User: The surface in question is a strand of the dynein light chain from Anaeramoeba flamelloides, with helices and a short loop around it. A nanobody covers it, largely with its third CDR loop.
Target: MSNQKTPILFIEIEGNDMKNEMRRDAVEVAVQGLNNQKLTSELEVAKFIKKKFDSKYGETWVCVVGSEFGSVVTPMPGHYILFRVGNMSIQLFKLKK
Starting nanobody: QVQLQESGGGLVAAGGSLRLSCAASGNIPSINIMGWYRQAPGKERELVASIYRDGSTDYADSVKGRFTISRDNAKNTVYLAMASLKPEDTAVYYCAAFIIIPLDDNDNALKIVEYWGQGTQVTVSS

Here is the predicted structure of the unmutated complex.
């Protein structure tokens, strides 16, 4: 016996004005980036997430990844999320033109 | 509980093709993401391809244009069609499934459940 599961991660959404599909994409792509061990730095994880969002939702996204940070931004409405995956905070937003 | 079983690996010459399959079984809730990861000896585990619940896909730059991920939802199976294989594609390939479960009514707290297969060896000879 037994089948051993991988560790379960928790996600806390701390700020968000995205519609449901976009918010789901943000969480899902972050999970994939954090499970990709070839991405060895917070910068590489941020690039991975930004690349997906630029591709799917158009330029120009900004992604910040780190354990703790402060920031003040003025994003395009409907294009902002701040969330934690485990101990990693992720801020993802689209620049206002 | 979900169990993932990979198949289709093997030895193939450079330039050749393989098709990997990953069948999910057990008590299967809706899976948010399925993906293929690979790990070569002495290297970190790398994301190769993902397929999301909405059918959208992602690929590592190193495989883009050569690999195609697809899903058969009726069979709870995901596939990786690999073409134009190179020696650097040699690795153990793992299937992964991720389920995201809301913990509150507003979806502000979420739980991620991860399932991993045991892997299938792909060896590309030069």
């Amino acid at each position: 016996m037994s089948n051993q599961k991988t560790p379960i991660l928790f996600i806390e959404i701390e700020g968000n004005d995205m519609k449901n599909e976009m918010r789901r994409d943000a969480v899902e792509v972050a999970v994939q980036g954090l499970n990709n061990q070839k991405l060895t730095s917070e910068l590489e994880v941020a690039k991975f997430i930004k690349k997906k969002f630029d591709s799917k939702y158009g330029e120009t996204w900004v992604c910040v990844v780190g354990s703790e940070f402060g920031s003040v931004v003025t994003p395009m409405p409907g294009h902002y999320i701040l969330f934690r995956v485990g101990n990693m905070s992720i801020q993802l937003f689209k620049l206002k033109k | 509980q979900v169990q993932l079983q990979e198949s289709g690996g093997g030895l193939v010459a450079a330039g050749g093709s393989l098709r990997l399959s990953c069948a999910a079984s057990g008590n299967i809730p809706s899976i948010n993401i399925m993906g293929w990861y690979r790990q070569a000896p002495g290297k970190e585990r790398e994301l190769v391809a993902s397929i999301y619940r909405d059918g959208s896909t992602d690929y590592a730059d190193s495989v883009k244009g050569r690999f195609t991920i697809s899903r058969d939802n009726a069979k709870n199976t995901v596939y990786l069609a690999m073409a134009s294989l190179k020696p650097e594609d040699t690795a153990v390939y793992y299937c992964a499934a991720f389920i995201i479960i809301p913990l509150d009514d507003n979806d502000n707290a979420l739980k991620i459940v991860e399932y991993w297969g045991q892997g299938t060896q792909v060896t590309v000879s030069s």
What holds the two together at the outset?

Reply: The binder's CDR3 runs along the target strand, where its Asn108, Leu110 and Ile112 pair backbone to backbone with target Ile13, Ile11 and Leu9. CDR1 and CDR2 sit over helices carrying both acids and bases, among them Arg24, Asp25, Glu28, Lys52 and Lys56. Numbering is sequential along each chain, not an antibody scheme. The structures are computer models, and how well each mutant binds is likewise estimated from the predicted interface, not measured.

User: Would I112L leave the binder binding the target any differently from the starting design? Ile112, in CDR3, pairs with target Leu9 and packs against Leu9, Ile11 and Val31.

Reply: Yes, more strongly, by prediction, so I112L is kept and this mutant becomes the current lead. Leu112 keeps the backbone pairing and its packing against Leu9 and Val31, but leaves Ile11. The contacts don't explain the gain; both side chains are nonpolar, so shape may matter.

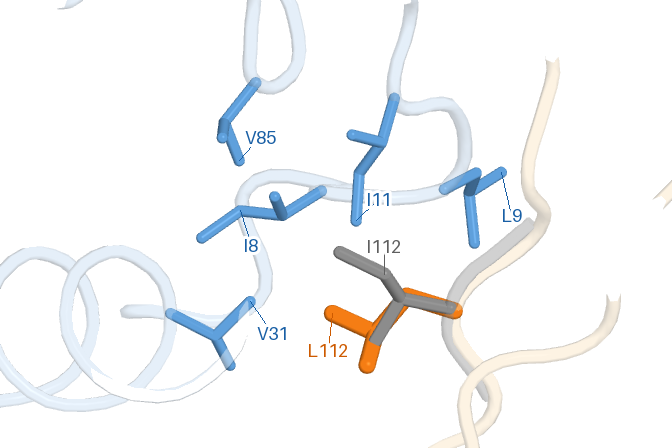
I112L, with the old side chain in gray, the new one in orange and target residues, including Leu9, Ile11 and Val31, in blue. Dashes in these pictures mark polar contacts in a single prediction; the text goes by what most predictions agree on, which may be fewer bonds.

User: True or false: K111T would boost the binder's affinity for the target. In the current lead, CDR3 Lys111 only grazes target Leu9.

Reply: False; predicted affinity drops sharply, and Lys111 stays. Thr111 hydrogen-bonds to the backbone of Leu9, but the pose shifts, and Asn32 and Ile33 in CDR1 lose their packing against target Glu28. That one local bond probably doesn't repay the losses.

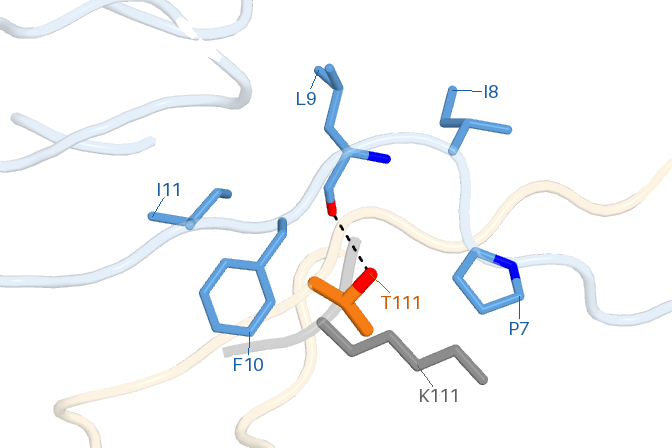
K111T beside target Ile8, Leu9 and Phe10.

User: Following T57I/F98I/K111T, how does the binder compare with the current lead? Thr57, in CDR2, makes a backbone hydrogen bond to target Lys52. Phe98, in CDR3, packs against Val31, Gln32 and Asn35, and Lys111 is as before.

Reply: It is predicted to bind worse, so none of the three is adopted. Ile57 has no lasting contact, Ile98 merely brushes Asn35, and Thr111 again bonds to the Leu9 backbone. Isoleucine may fill less space than the phenylalanine ring. Still, the drop is smaller than with K111T alone, so this mutant doesn't show that T57I or F98I does harm.

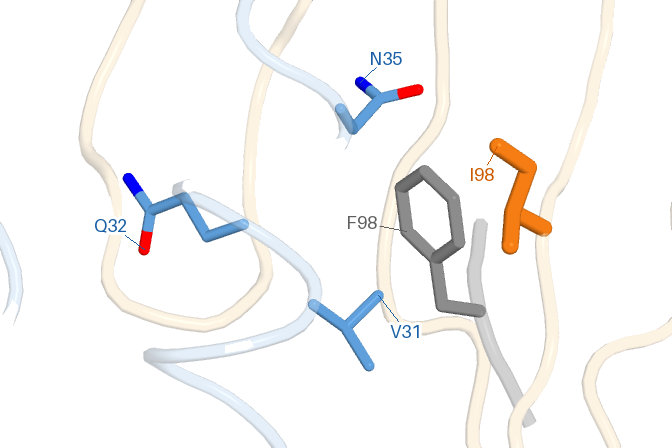
F98I beside target Val31, Gln32 and Asn35.

User: Should I expect D54K/N108V to boost binding? Asp54, in CDR2, has a salt bridge with target Lys56 but lies near the acids Glu21 and Asp25. Asn108, in CDR3, pairs with the backbone of Ile13.

Reply: No, expect a steep decline on the model's estimate; the lead is unchanged. Lys54 forms a salt bridge with Glu21, and Val108 keeps the strand pairing. Reversing the charge gives up the attraction to Lys56, which may contribute, but the two edits can't be separated.

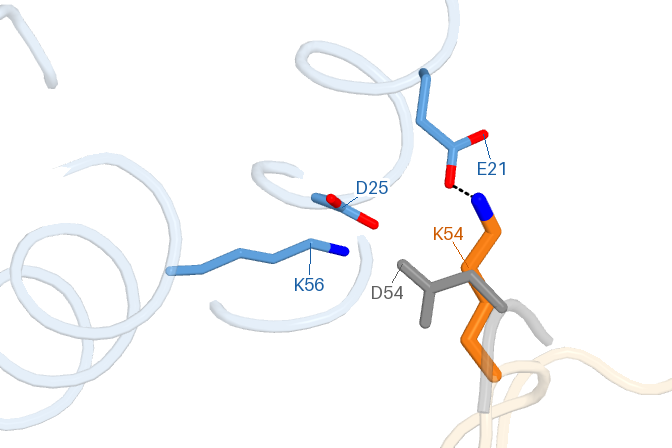
D54K beside target Glu21, Asp25 and Lys56.

User: With N32S/E114I, is binding to the target tightened or loosened? CDR1 Asn32 hydrogen-bonds to and packs against target Glu28, while Glu114, late in CDR3, just reaches Asn35.

Reply: Seemingly neither, as modelled, and the edits are not carried forward. Ser32 keeps both contacts with Glu28, and Ile114 pairs backbone to backbone with Thr6. Framework Arg45 loses its hold on target Gln37, so gains and losses may cancel.

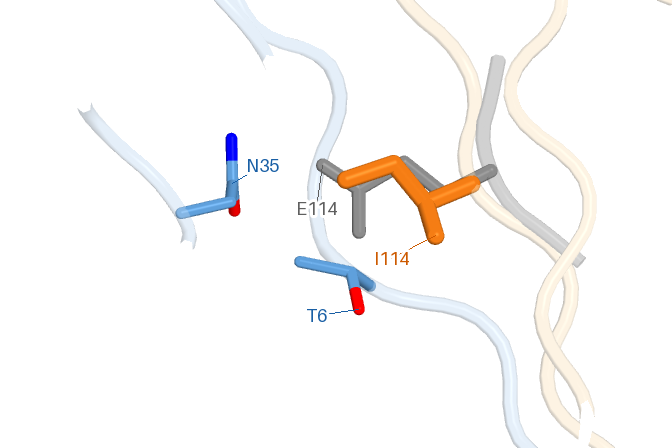
E114I beside target Thr6 and Asn35.

User: Would N32Q/N108H leave the binder binding any differently from the current lead? Asn32 holds Glu28, and Asn108 pairs with Ile13.

Reply: Yes, far more weakly, according to the prediction, so both asparagines stay. Gln32 still packs against Glu28 but loses the hydrogen bond, while His108 keeps its pairing. The pose shifts, and Ile33 comes away from Glu28 and Gln32. The longer glutamine may fit less well, though His108 could share the blame.

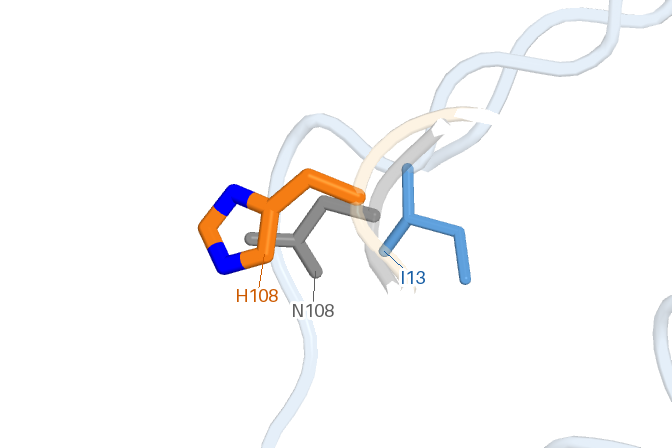
N108H beside target Ile13.

User: True or false: V113R would boost affinity. Val113, near the end of CDR3, has no steady contact with the target.

Reply: False; computed affinity falls a long way, and Val113 remains. Arg113 does pack against target Ile8, but the pose shifts: Asn32 loses its packing against Glu28, and framework Tyr37 its hydrogen bond to Gln32. The larger side chain may gain ground at one end at the other's expense.

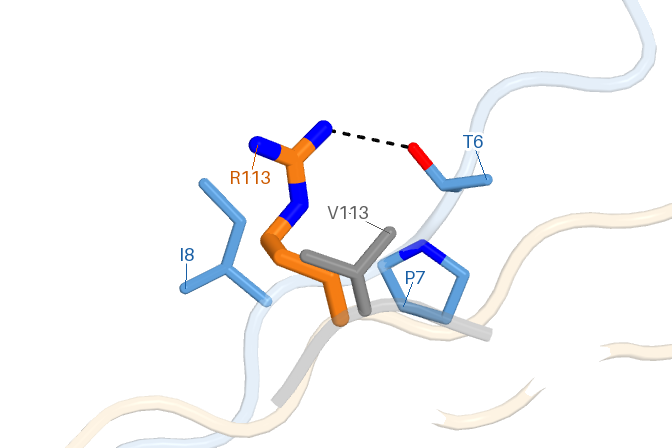
V113R beside target Thr6, Pro7 and Ile8.

User: Following D54S, how does the binder compare with the current lead? Asp54 has its salt bridge with Lys56 and its acidic neighbors, Glu21 and Asp25.

Reply: It is predicted to bind comparably, and the lead keeps Asp54. Ser54 scarcely meets Lys56, but the neighboring binder residue, Arg53, gains a salt bridge with target Glu28. That, with relief from the like charges, may offset the lost bridge.

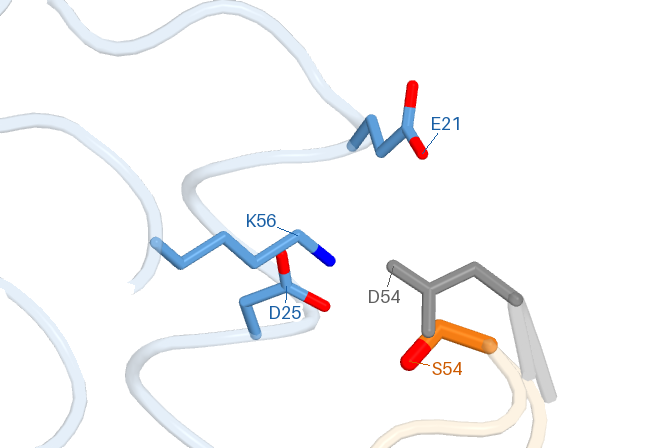
D54S beside target Glu21, Asp25 and Lys56.

User: Should I expect D58R/L103I/L110F to boost binding? Asp58, in CDR2, has a salt bridge with target Lys52. In CDR3, Leu103 packs against Phe10, and Leu110 pairs with Ile11 while packing against Ile11 and Val27.

Reply: No, expect a large decline, if the model is right; all three edits are dropped. Arg58 hydrogen-bonds to Asn36, Ile103 stays on Phe10, and Phe110 keeps its pairing but trades Val27 for Ile13. Replacing an acid with a base near target lysines probably hurts, though the trio can't be untangled.

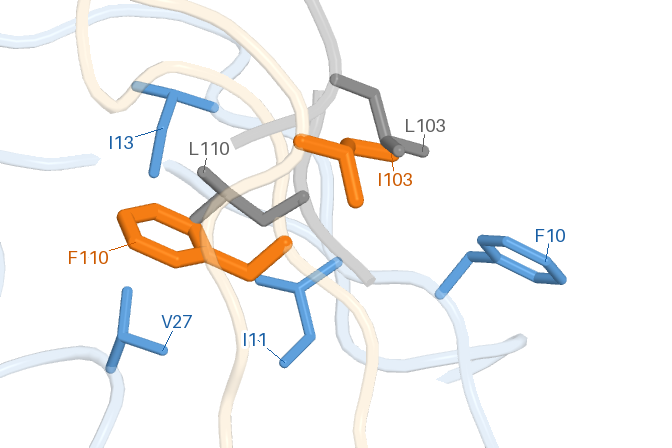
L110F and L103I beside target Phe10, Ile11, Ile13 and Val27.

User: With L112T, is binding tightened or loosened? Leu112 pairs with Leu9 and packs against Leu9 and Val31.

Reply: Loosened, by the look of the prediction, so Leu112 stays. Thr112 keeps the pairing, adds a side-chain hydrogen bond to the Leu9 backbone and still touches Val31, but no longer packs against Leu9. A smaller, more polar side chain seems a poor trade on this nonpolar patch.

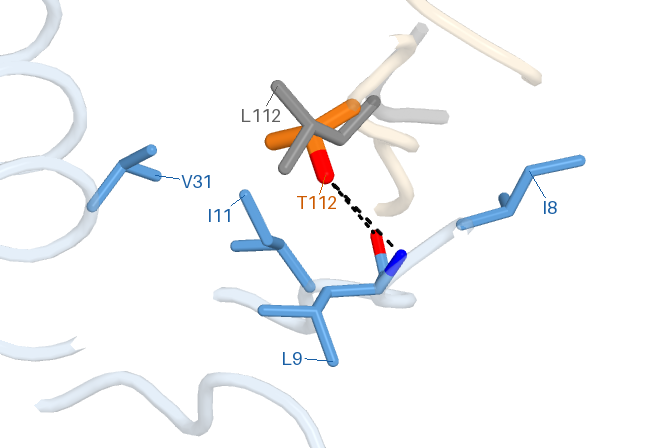
L112T beside target Ile8, Leu9, Ile11 and Val31.

User: Would N32E leave the binder binding any differently from the current lead? Asn32 is still the CDR1 residue bonded to Glu28.

Reply: Yes, much more weakly, the model suggests, and Asn32 is retained. Glu32 forms a salt bridge with target Arg24 but now sits near Glu28, acid beside acid. That repulsion may help explain the shifted pose, in which Ile33 and Tyr37 lose contacts with Gln32.

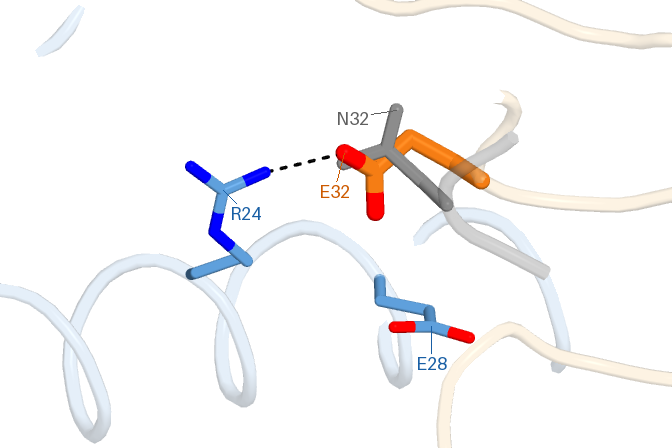
N32E beside target Arg24 and Glu28.

User: True or false: T57S/L103F would boost affinity. Thr57 makes its backbone hydrogen bond to Lys52, and Leu103 packs against Phe10.

Reply: False; affinity is predicted to go down markedly, and neither edit is kept. Ser57 hardly meets Lys52, while Phe103 still packs against Phe10. The pose shifts and Tyr37 loses Gln32 and Asn35. The bulkier ring may be hard to fit, but neither edit was tried alone.

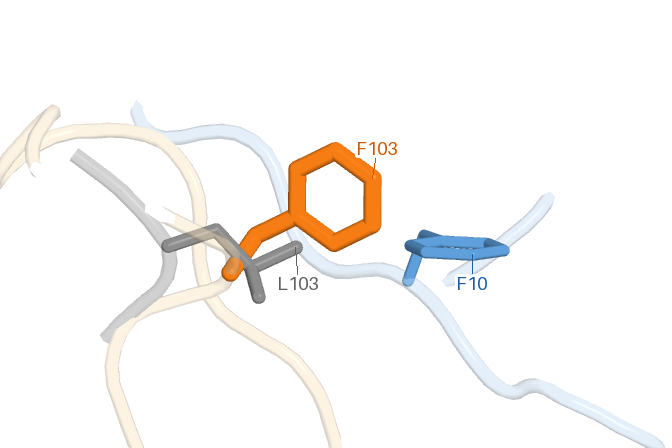
L103F beside target Phe10.

User: Following L112D, how does the binder compare with the current lead? This again replaces the leucine lying on Leu9 and Val31.

Reply: It is expected to bind far worse, so the leucine stays. The model gives no trustworthy placement, and so no new contacts to describe. A negative charge is likely unwelcome among nonpolar side chains.

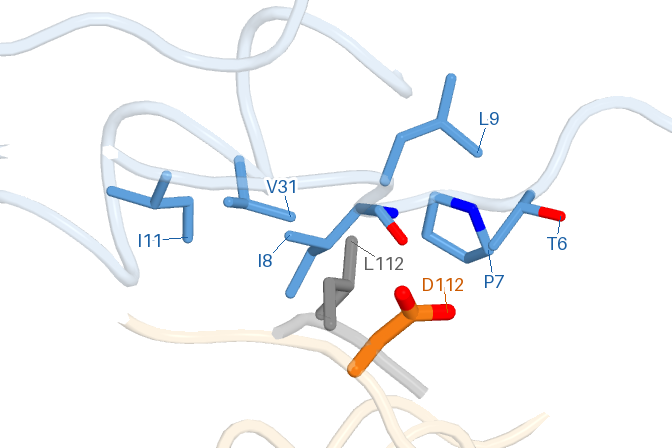
L112D beside target residues including Leu9, Ile11 and Val31.

User: Should I expect D54S/F98I to boost binding? Asp54 bridges to Lys56, and Phe98 packs against Val31, Gln32 and Asn35.

Reply: No, expect a severe decline, on prediction; the lead keeps both residues. Again no pose is reliable enough to read contacts from. Since D54S alone leaves binding about level, F98I is the likelier culprit, perhaps through the loss of the aromatic ring.

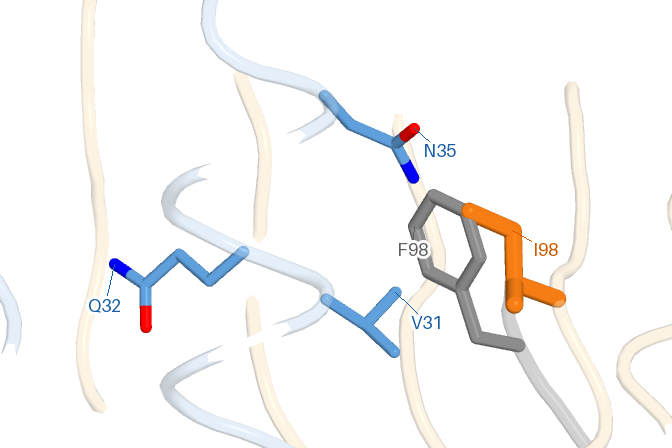
F98I beside target Val31, Gln32 and Asn35.

User: With Y52T/V113R/E114I, is binding tightened or loosened? CDR2 Tyr52 packs against Glu28, Val29, Gln32 and Lys52. Val113 has no steady contact, and Glu114 just reaches Asn35.

Reply: Tightened, by the model's reckoning, so all three edits join I112L in a new current lead. Thr52 keeps only light contact with Glu28 and Gln32, Arg113 packs against Ile8, and Ile114 packs against Thr6 and makes a backbone hydrogen bond to it. The pose shifts, bringing Ile33 onto Val31. Since V113R alone does badly, its value seems to depend on its companions; the smaller Thr52 may make room for the shift.

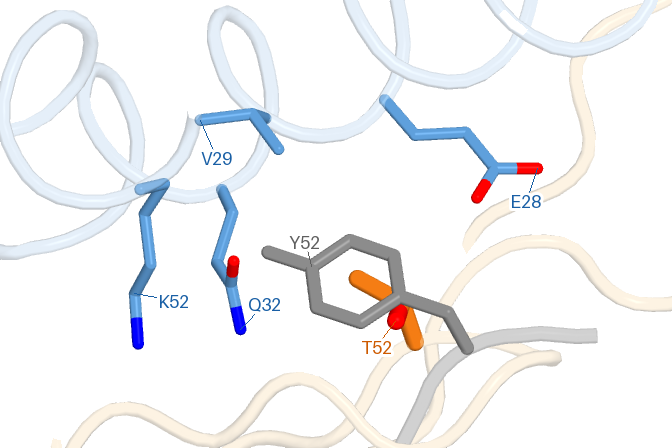
Y52T beside target Glu28, Val29, Gln32 and Lys52.

User: Would R53S/D54S leave the binder binding any differently from this new lead? In CDR2, Arg53 has a salt bridge with Glu28 but lies near Arg24. Asp54 has one with Lys56 but lies near Asp25 and Glu28.

Reply: Yes, more strongly, again by prediction, and both serines are kept. Ser53 hydrogen-bonds to Glu28 through backbone and side chain, Ser54 bonds to Asp25, and Thr52 now packs against Glu28. Neutral serines may escape the like-charge repulsion while still bonding to the acids. R53S has no test of its own.

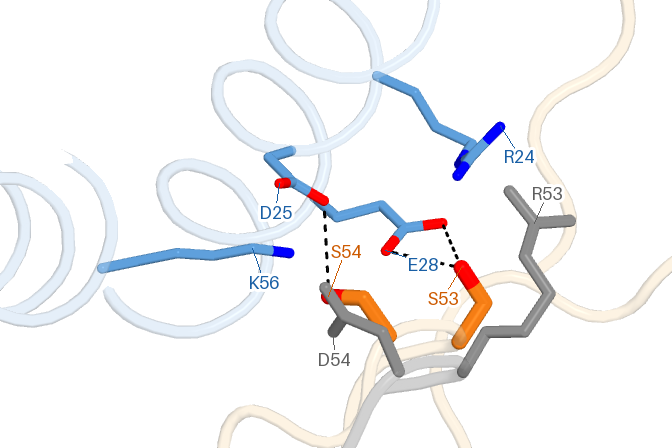
R53S and D54S beside target Arg24, Asp25, Glu28 and Lys56.

User: Which design is best overall, then?

Reply: This last mutant, which carries I112L, Y52T, V113R, E114I, R53S and D54S. It is predicted to bind far better than the starting design.
Final nanobody: QVQLQESGGGLVAAGGSLRLSCAASGNIPSINIMGWYRQAPGKERELVASITSSGSTDYADSVKGRFTISRDNAKNTVYLAMASLKPEDTAVYYCAAFIIIPLDDNDNALKLRIYWGQGTQVTVSS

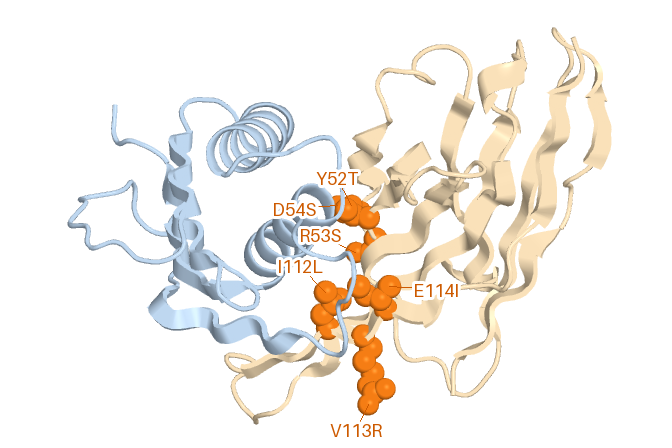
The whole final complex, with the target in pale blue, the binder in pale orange and the side chains that differ from the start as orange spheres.

User: What does this target want from a binder?

Reply: The predictions favor a CDR3 that pairs with the strand from Leu9 to Ile13 and lays nonpolar side chains along it. Position 112 is the clearest case: leucine does best, isoleucine and threonine trail it, and aspartate fails badly. Position 98 probably wants phenylalanine, given how F98I fares beside the otherwise neutral D54S. Leucine at 103 and 110 is the safe choice, though changes there came only in company. Lys111 is also worth keeping, despite its modest contacts.

Over the helices, small polar side chains look best. Position 32 should reach Glu28 without adding negative charge: asparagine works, serine looks tolerable, and glutamate is costly. At 53 and 54, the serine pair suits the mixed charges, while lysine at 54 is suspect. Avoid judging 113 and 114 in isolation: arginine and isoleucine there pay off alongside Thr52, but that arginine alone is predicted to hurt.